# A nanobody against a DapH/DapD/GlmU-related protein

A tryptophan, with its broad indole ring, was the most distinctive residue of the site studied on this bacterial DapH/DapD/GlmU-related protein. It lay among loops rich in glycine and alanine, while adjoining strands carried a leucine and two lysines. The binder was a nanobody of 117 residues, numbered here sequentially along the chain and not by an antibody scheme. Every structure and every statement about binding came from computation, and none was measured.

Target sequence: MGTSERRAGNGTAKSITIGNGCWIGAKSIILGGVSVGPGSVVAAGSIVTRDVPANVLVAGVPAKIKKSLS

Starting nanobody: QVQLVESGGGLVQAGGSLRLSCAASGITVASLLLAWYRQDPGKQRALVARIIGVNILFYDDSVKGRFTISRDNAKNTVHLQMNSLKPEDTAVYYCNAIDVERIKAYWGQGTQVTVSS

Predicted starting complex, target first:
């Protein structure tokens, strides 16, 4: 581990990763540690609890894949 | 019936320009998440550019500065102005629209762009 790195054990914070070309709808929640793959679309009001692959449309509470965009 | 119909593709010399158009019917483009994708043979469709309202959300690095996505609400169309075309821009280009409130995605039939060297 680098000395400048924030570790999960040290701050309990978990980062999120949002790929290029994504659209994240208003009032959505993305839980810590989740990645959203590039080109994906998160509909407004969704709660994203698991990693989202690239190029999909997800929606809901919890968010589920609704459409492929590729 | 929602339809997206692309036009404006064709054969063009390297360095030339094309303007792709996507006419929407059965749905209005003004509030939709709009995009252009491209598909190379044997590959999945890849995002080229994306816009919502007046906000451009994405250009692929390979097209930045050369392509411009836009929409015309009065004509209910979305466009891709393709300048300084290169042979590697050769692909089938697809119009995509997403209604995020109704969780619906719409695709056009695709238009071939071929750039000769």
């Amino acid at each position: 581990m680098g000395t400048s790195e924030r570790r999960a054990g040290n701050g309990t914070a978990k980062s999120i990763t949002i790929g290029n070309g994504c659209w994240i709808g208003a009032k959505s929640i993305i839980l810590g540690g989740v990645s959203v793959g590039p080109g994906s679309v998160v509909a407004a009001g969704s709660i994203v609890t698991r990693d989202v692959p690239a190029n999909v449309l997800v929606a809901g509470v919890p968010a589920k894949i609704k459409k492929s965009l590729s | 019936q929602v339809q997206l119909v692309e036009s404006g593709g064709g054969l063009v010399q390297a360095g030339g320009s094309l303007r792709l158009s996507c006419a929407a019917s059965g749905i209005t483009v003004a509030s939709l998440l709009l995009a252009w994708y491209r598909q190379d043979p044997g590959k999945q469709r890849a995002l080229v550019a994306r816009i919502i309202g007046v906000n451009i959300l994405f250009y692929d690095d390979s097209v930045k500065g050369r392509f411009t996505i836009s929409r015309d609400n009065a004509k209910n169309t979305v466009h891709l102005q393709m300048n300084s075309l290169k042979p590697e821009d050769t692909a089938v280009y697809y119009c995509n629209a997403i209604d995020v409130e109704r969780i619906k995605a719409y695709w056009g039939q695709g238009t071939q762009v071929t750039v000769s060297s």

In the starting model, the binder's L33, I52, L57 and V100 surrounded the target's W23. CDR2 also met the target's N20, G21 and G39, CDR3 reached the strands, and framework residues covered the target's terminal L69 and S70. Each mutant was made from the baseline, the best design up to that point, and compared with it.

## The strand face and the N20–G21 loop

The CDR3 substitution I103L left predicted binding essentially unchanged. Leucine lay against the target's L57, A59 and K66 just as isoleucine had, suggesting that this patch accepted either branching pattern in a hydrophobic side chain of that size. The baseline kept I103.

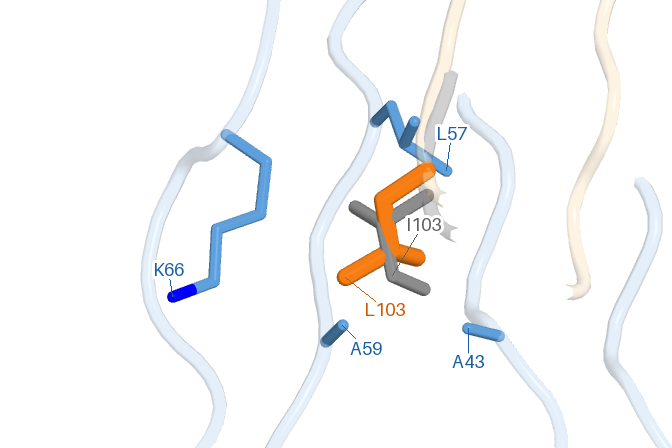
I103L beside the target's A43, L57, A59 and K66, with the old side chain gray, the new one orange and target residues blue. In every panel, a dashed line is a polar contact in that particular model; only those that persist from model to model count as bonds in the text.

F58Y, in CDR2, was predicted to bind about as tightly as the baseline and was not adopted. Both rings rested on the target's N20 and G21. Glycine leaves its backbone open to a flat ring, and the added hydroxyl apparently neither helped nor hindered.

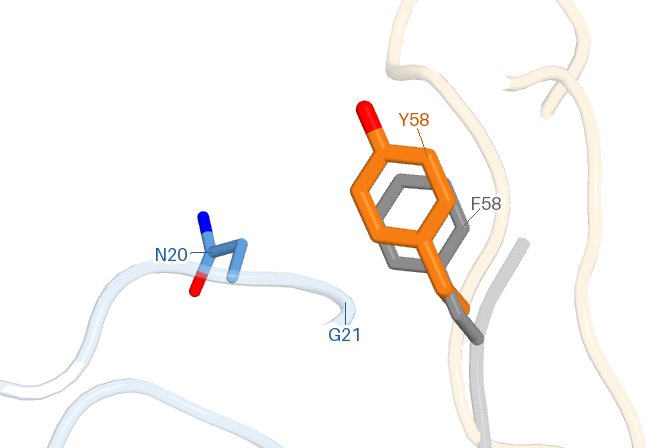
F58Y with the target's N20 and G21.

## Around the tryptophan

The mutant combining I52Y in CDR2 with V100M in CDR3 was predicted to bind more weakly. Both original side chains had touched the target's W23, and with the larger replacements no reliable pose emerged. Crowding around the indole was plausible, but could not be assigned to either substitution.

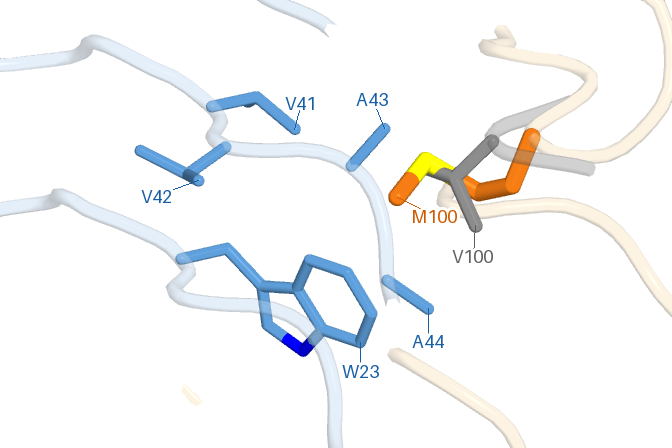
V100M with the target's W23 and V41 to A44.

Weaker binding was also predicted for L33M, in CDR1. Methionine retained leucine's contacts with the target's W23 and V41, but the framework contacts shifted. The binder's Y37 gained a hydrogen bond to the backbone of the target's L69, while Q44 lost its contact with the target's S70 and R45 its hydrogen bond there. Branched leucine may have seated the binder better than flexible methionine did.

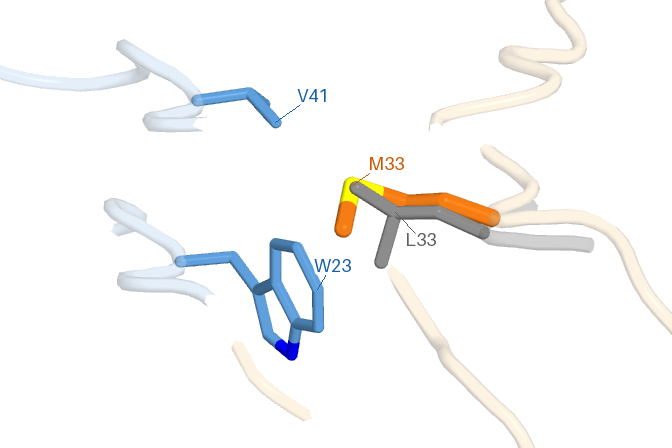
L33M with the target's W23 and V41.

V100I and K104S, both in CDR3, together weakened predicted binding. Isoleucine added the target's A43 to the existing W23 contact. Serine, like the lysine before it, only grazed the target's L57, and it also brushed K67. These contacts did not explain the decline, and the pair was discarded.

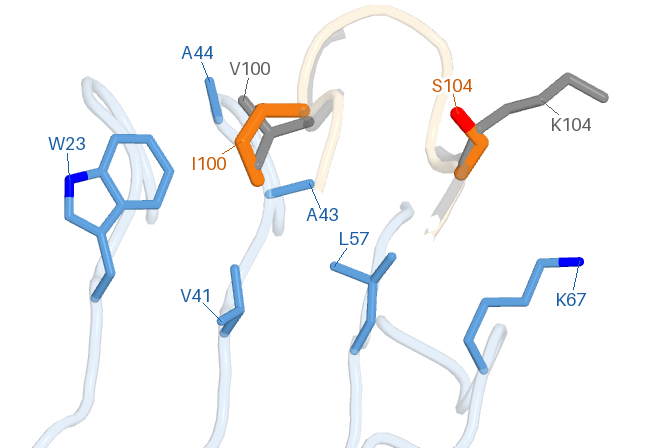
V100I and K104S with the target's W23, V41, A43, A44, L57 and K67.

With I52S alone, the nanobody was predicted to bind more tightly, and this mutant became the baseline. Isoleucine had pressed against the target's W23, whereas serine scarcely reached it. Giving up hydrophobic contact usually costs affinity, so the result suggested that a small residue here relieved crowding and let the indole settle among its other neighbours.

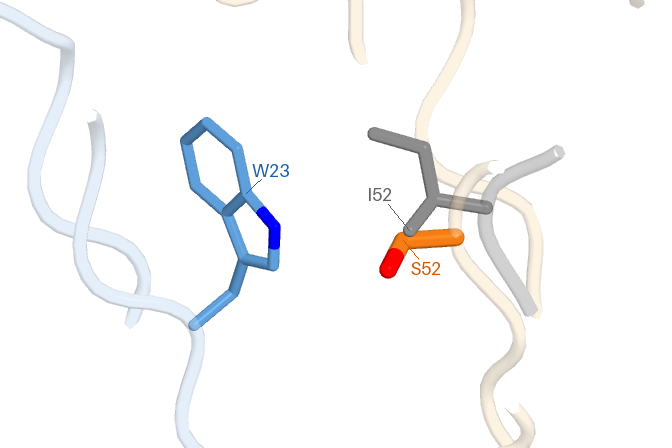
I52S with the target's W23.

## The glycine backbone facing CDR2

Pairing R50K with F58W gave a mutant predicted to bind far more weakly, with no dependable pose. The binder's R50 had hydrogen-bonded to the backbone of the target's G21 and G39, and F58 had covered N20 and G21. Lysine preserves the charge, but lacks the broad guanidinium group with which arginine can span separate backbone carbonyls.

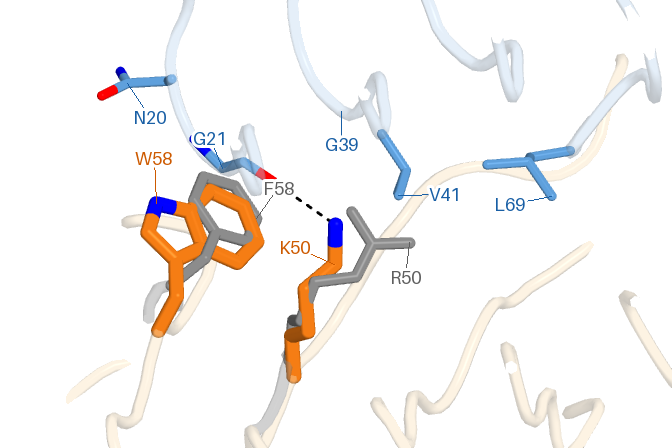
R50K and F58W with the target's N20, G21, G39, V41 and L69.

F58W by itself was predicted to bind more weakly than the baseline. The new ring still lay on the target's N20 and G21, but the binder's L47 came against G21 and the binder's L57 lost W23. The larger ring may have displaced CDR2. Because the decline was milder than in the preceding mutant, R50K had probably added a penalty of its own there.

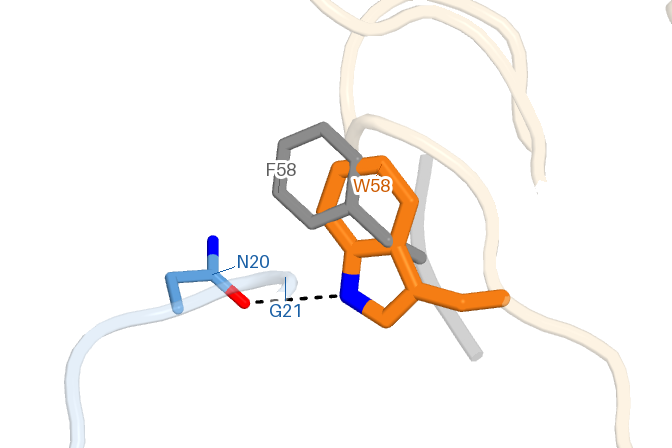
F58W with the target's N20 and G21.

Predicted binding fell steeply when R50F was combined with F58I, and the complex could not be modelled with confidence. Phenylalanine could not supply arginine's hydrogen bonds to the target's G21 and G39, and isoleucine offered no flat face to N20 and G21. Either loss could have mattered.

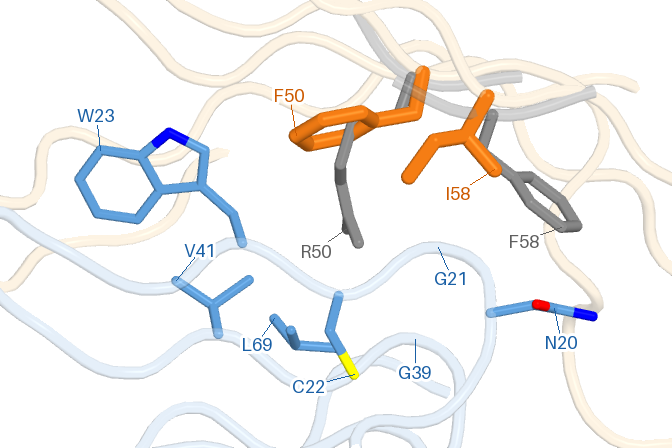
R50F and F58I, laid onto the baseline's pose, with the target's N20 to W23, G39, V41 and L69.

The single substitution F58N was predicted to bind much more weakly. Asparagine kept the contact with the target's G21 but not with N20. The binder's Y37 gained a hydrogen bond to the target's G39 backbone and L47 met G21 and G39, while the binder's L57 and I103 parted from the target's W23 and A59, respectively. A small amide apparently could not replace the ring, and the whole binder seemed to shift.

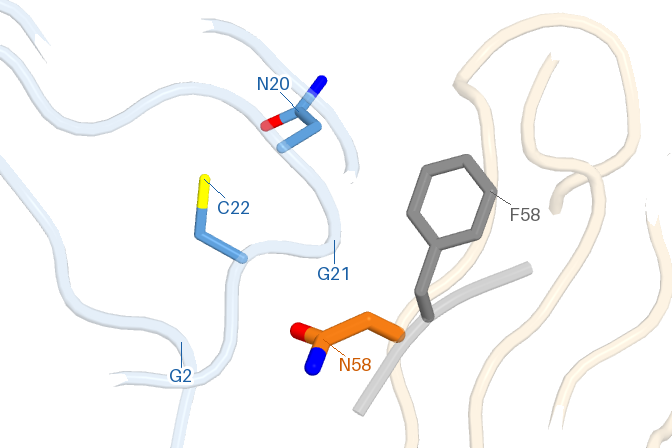
F58N with the target's G2, N20, G21 and C22.

## CDR3 along the strands and the alanine loop

A mutant carrying F58Y, I103V and K104E was predicted to bind more tightly, and all three substitutions entered the baseline. Tyrosine still covered the target's N20 and G21, and valine still met the target's L57, A59 and K66. Where the binder's lysine had merely grazed the target's L57, glutamate formed a salt bridge with K67. The binder's S52 also gained a hydrogen bond to W23. Since F58Y had earlier been neutral, placing a negative charge beside a target lysine was an attractive explanation, but K104E was not tested apart from I103V.

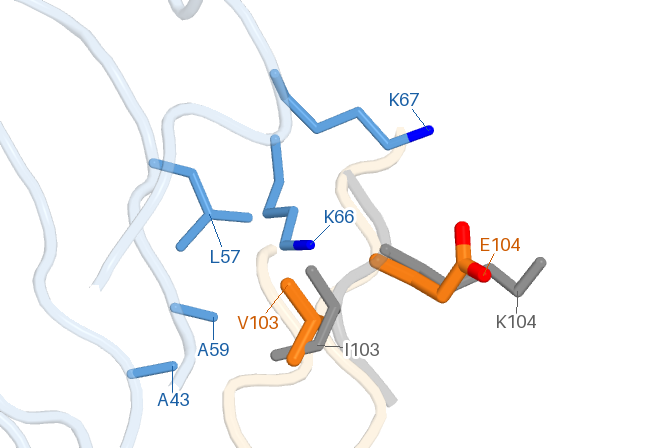
I103V and K104E with the target's A43, L57, A59, K66 and K67.

L33F, E101W and V103F together produced far weaker predicted binding and no trustworthy pose. In the baseline, L33 had fitted against the target's W23 and V41, E101 had skimmed A44, and V103 had occupied the strand face. Aromatic rings at all three positions probably demanded more room than the surface offered, although no single one could be blamed.

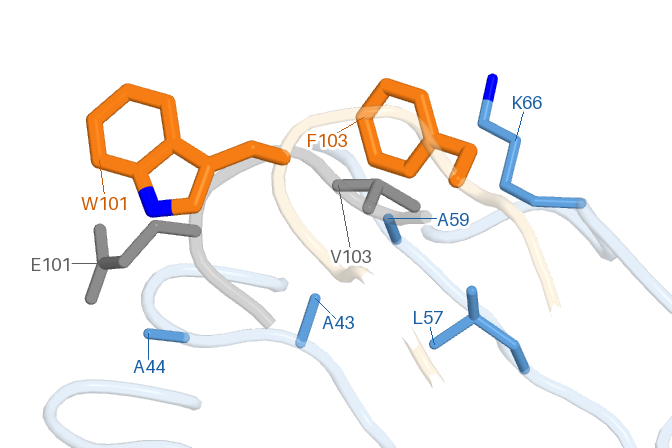
V103F and E101W with the target's A43, A44, L57, A59 and K66.

The combination of Y58N, I98W and V100F was likewise predicted to bind much more weakly, and its placement remained uncertain. It removed the ring over the target's N20 and G21, a change already costly on an earlier baseline. It also put bulky rings where I98 had nestled among the target's V41, L57 and L69 and where V100 had touched W23, which may have compounded the loss.

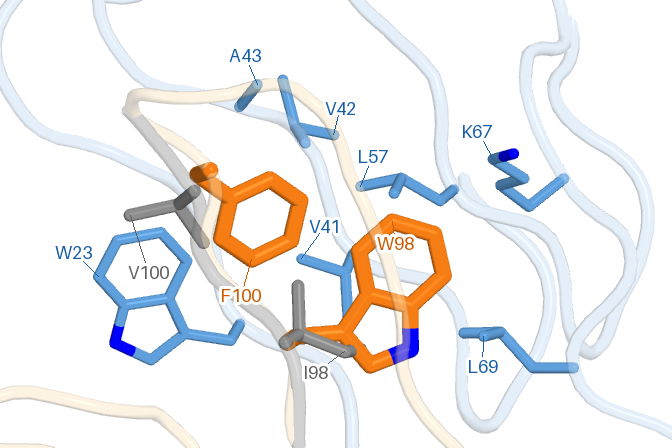
V100F and I98W, laid onto the baseline's pose, with the target's W23, V41 to A43, L57, K67 and L69.

Tighter binding was predicted for G53S with V100L, and both were carried forward. Position 53, in CDR2, made no persistent target contact before or after. Leucine kept valine's contact with the target's W23, reached A43 and formed a backbone-to-backbone hydrogen bond with A44. The binder's S52 and I56 now rested on W23, and V103 reached A43. In exchange, the hydrogen bonds from R50 to G39 and from S52 to W23 disappeared, as did the contact of the binder's L57 with W23. Leucine's reach may have seated CDR3 more closely, though an indirect effect of G53S on CDR2 could not be excluded.

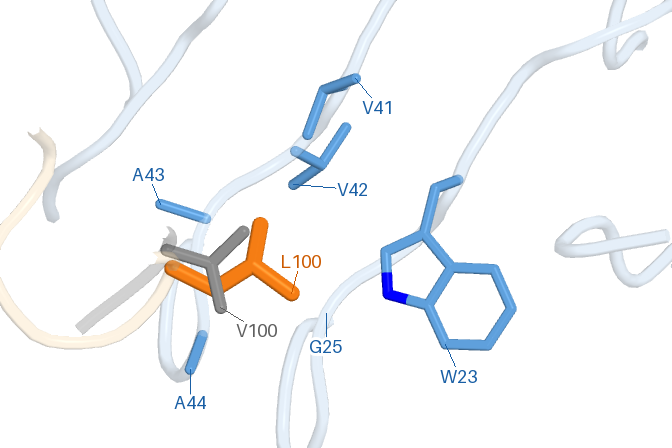
V100L with the target's W23, G25 and V41 to A44.

## The tryptophan and its neighbouring backbone

Introducing L33Y, N96M and L100W gave a mutant predicted to bind far more weakly, for which no convincing pose was found. The binder's L33 and L100 had both flanked the target's W23, while N96, in CDR3, had lightly touched L69. Large rings on either side of the indole may have overfilled the space, but the three substitutions were not separated.

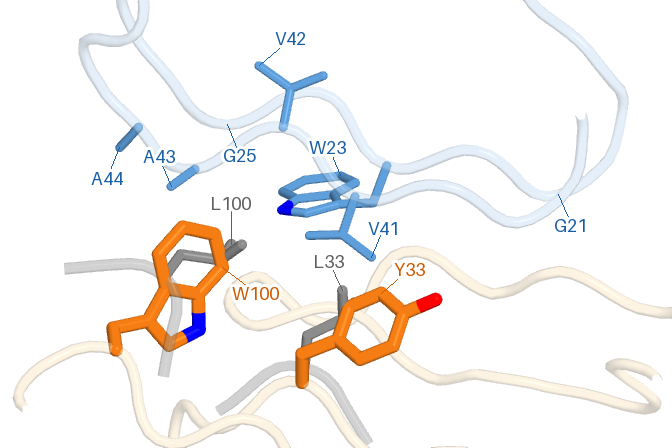
L100W and L33Y with the target's G21, W23, G25 and V41 to A44.

R50F with I56L, both in CDR2, sharply weakened predicted binding. Leucine touched the target's W23 as isoleucine had. Phenylalanine lay against G21, C22 and W23, but arginine's hydrogen bond to G21 was gone. In CDR3, L100 lost its backbone bond to the target's A44 and V103 lost A43. The added nonpolar contact seemingly could not replace a polar anchor, although I56L may have contributed.

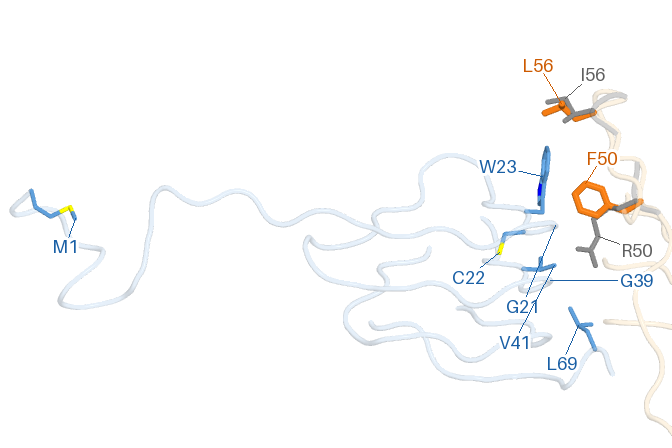
R50F and I56L with the target's M1, G21 to W23, G39, V41 and L69.

## What the target favored

The best design carried I52S, G53S, F58Y, V100L, I103V and K104E. It was predicted to bind far more tightly than the starting nanobody, and its interface was modelled with confidence.

Final nanobody: QVQLVESGGGLVQAGGSLRLSCAASGITVASLLLAWYRQDPGKQRALVARISSVNILYYDDSVKGRFTISRDNAKNTVHLQMNSLKPEDTAVYYCNAIDLERVEAYWGQGTQVTVSS

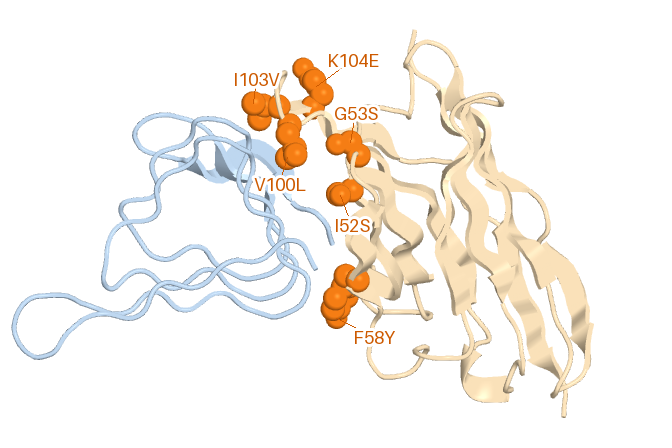
The final complex, with the target pale blue, the binder pale orange and side chains that differ from the start as orange spheres.

Around the target's W23, the predictions favored the binder's aliphatic L33, I56 and L100, with a small serine at 52. Over the target's N20 and G21 they favored phenylalanine or tyrosine at 58, and arginine at 50 to hydrogen-bond to the backbone. Along the strands, the binder's I98 and a modest aliphatic residue at 103 supplied hydrophobic contact. Glutamate at 104 suited the target's nearby K67, although that salt bridge was not among the final model's main contacts. The framework's Y37, Q44, R45 and W107 held the target's L69 and S70, with L47 against G21.

The predictions disfavored methionine at 33 and tryptophan or asparagine at 58. Every mutant that replaced R50, or put an aromatic ring at 33, 52, 98, 100 or 103, was also expected to bind more weakly, though always in combination with other substitutions. Overall, the models favored moderately sized side chains that left room for the target's tryptophan and kept its exposed backbone hydrogen-bonded.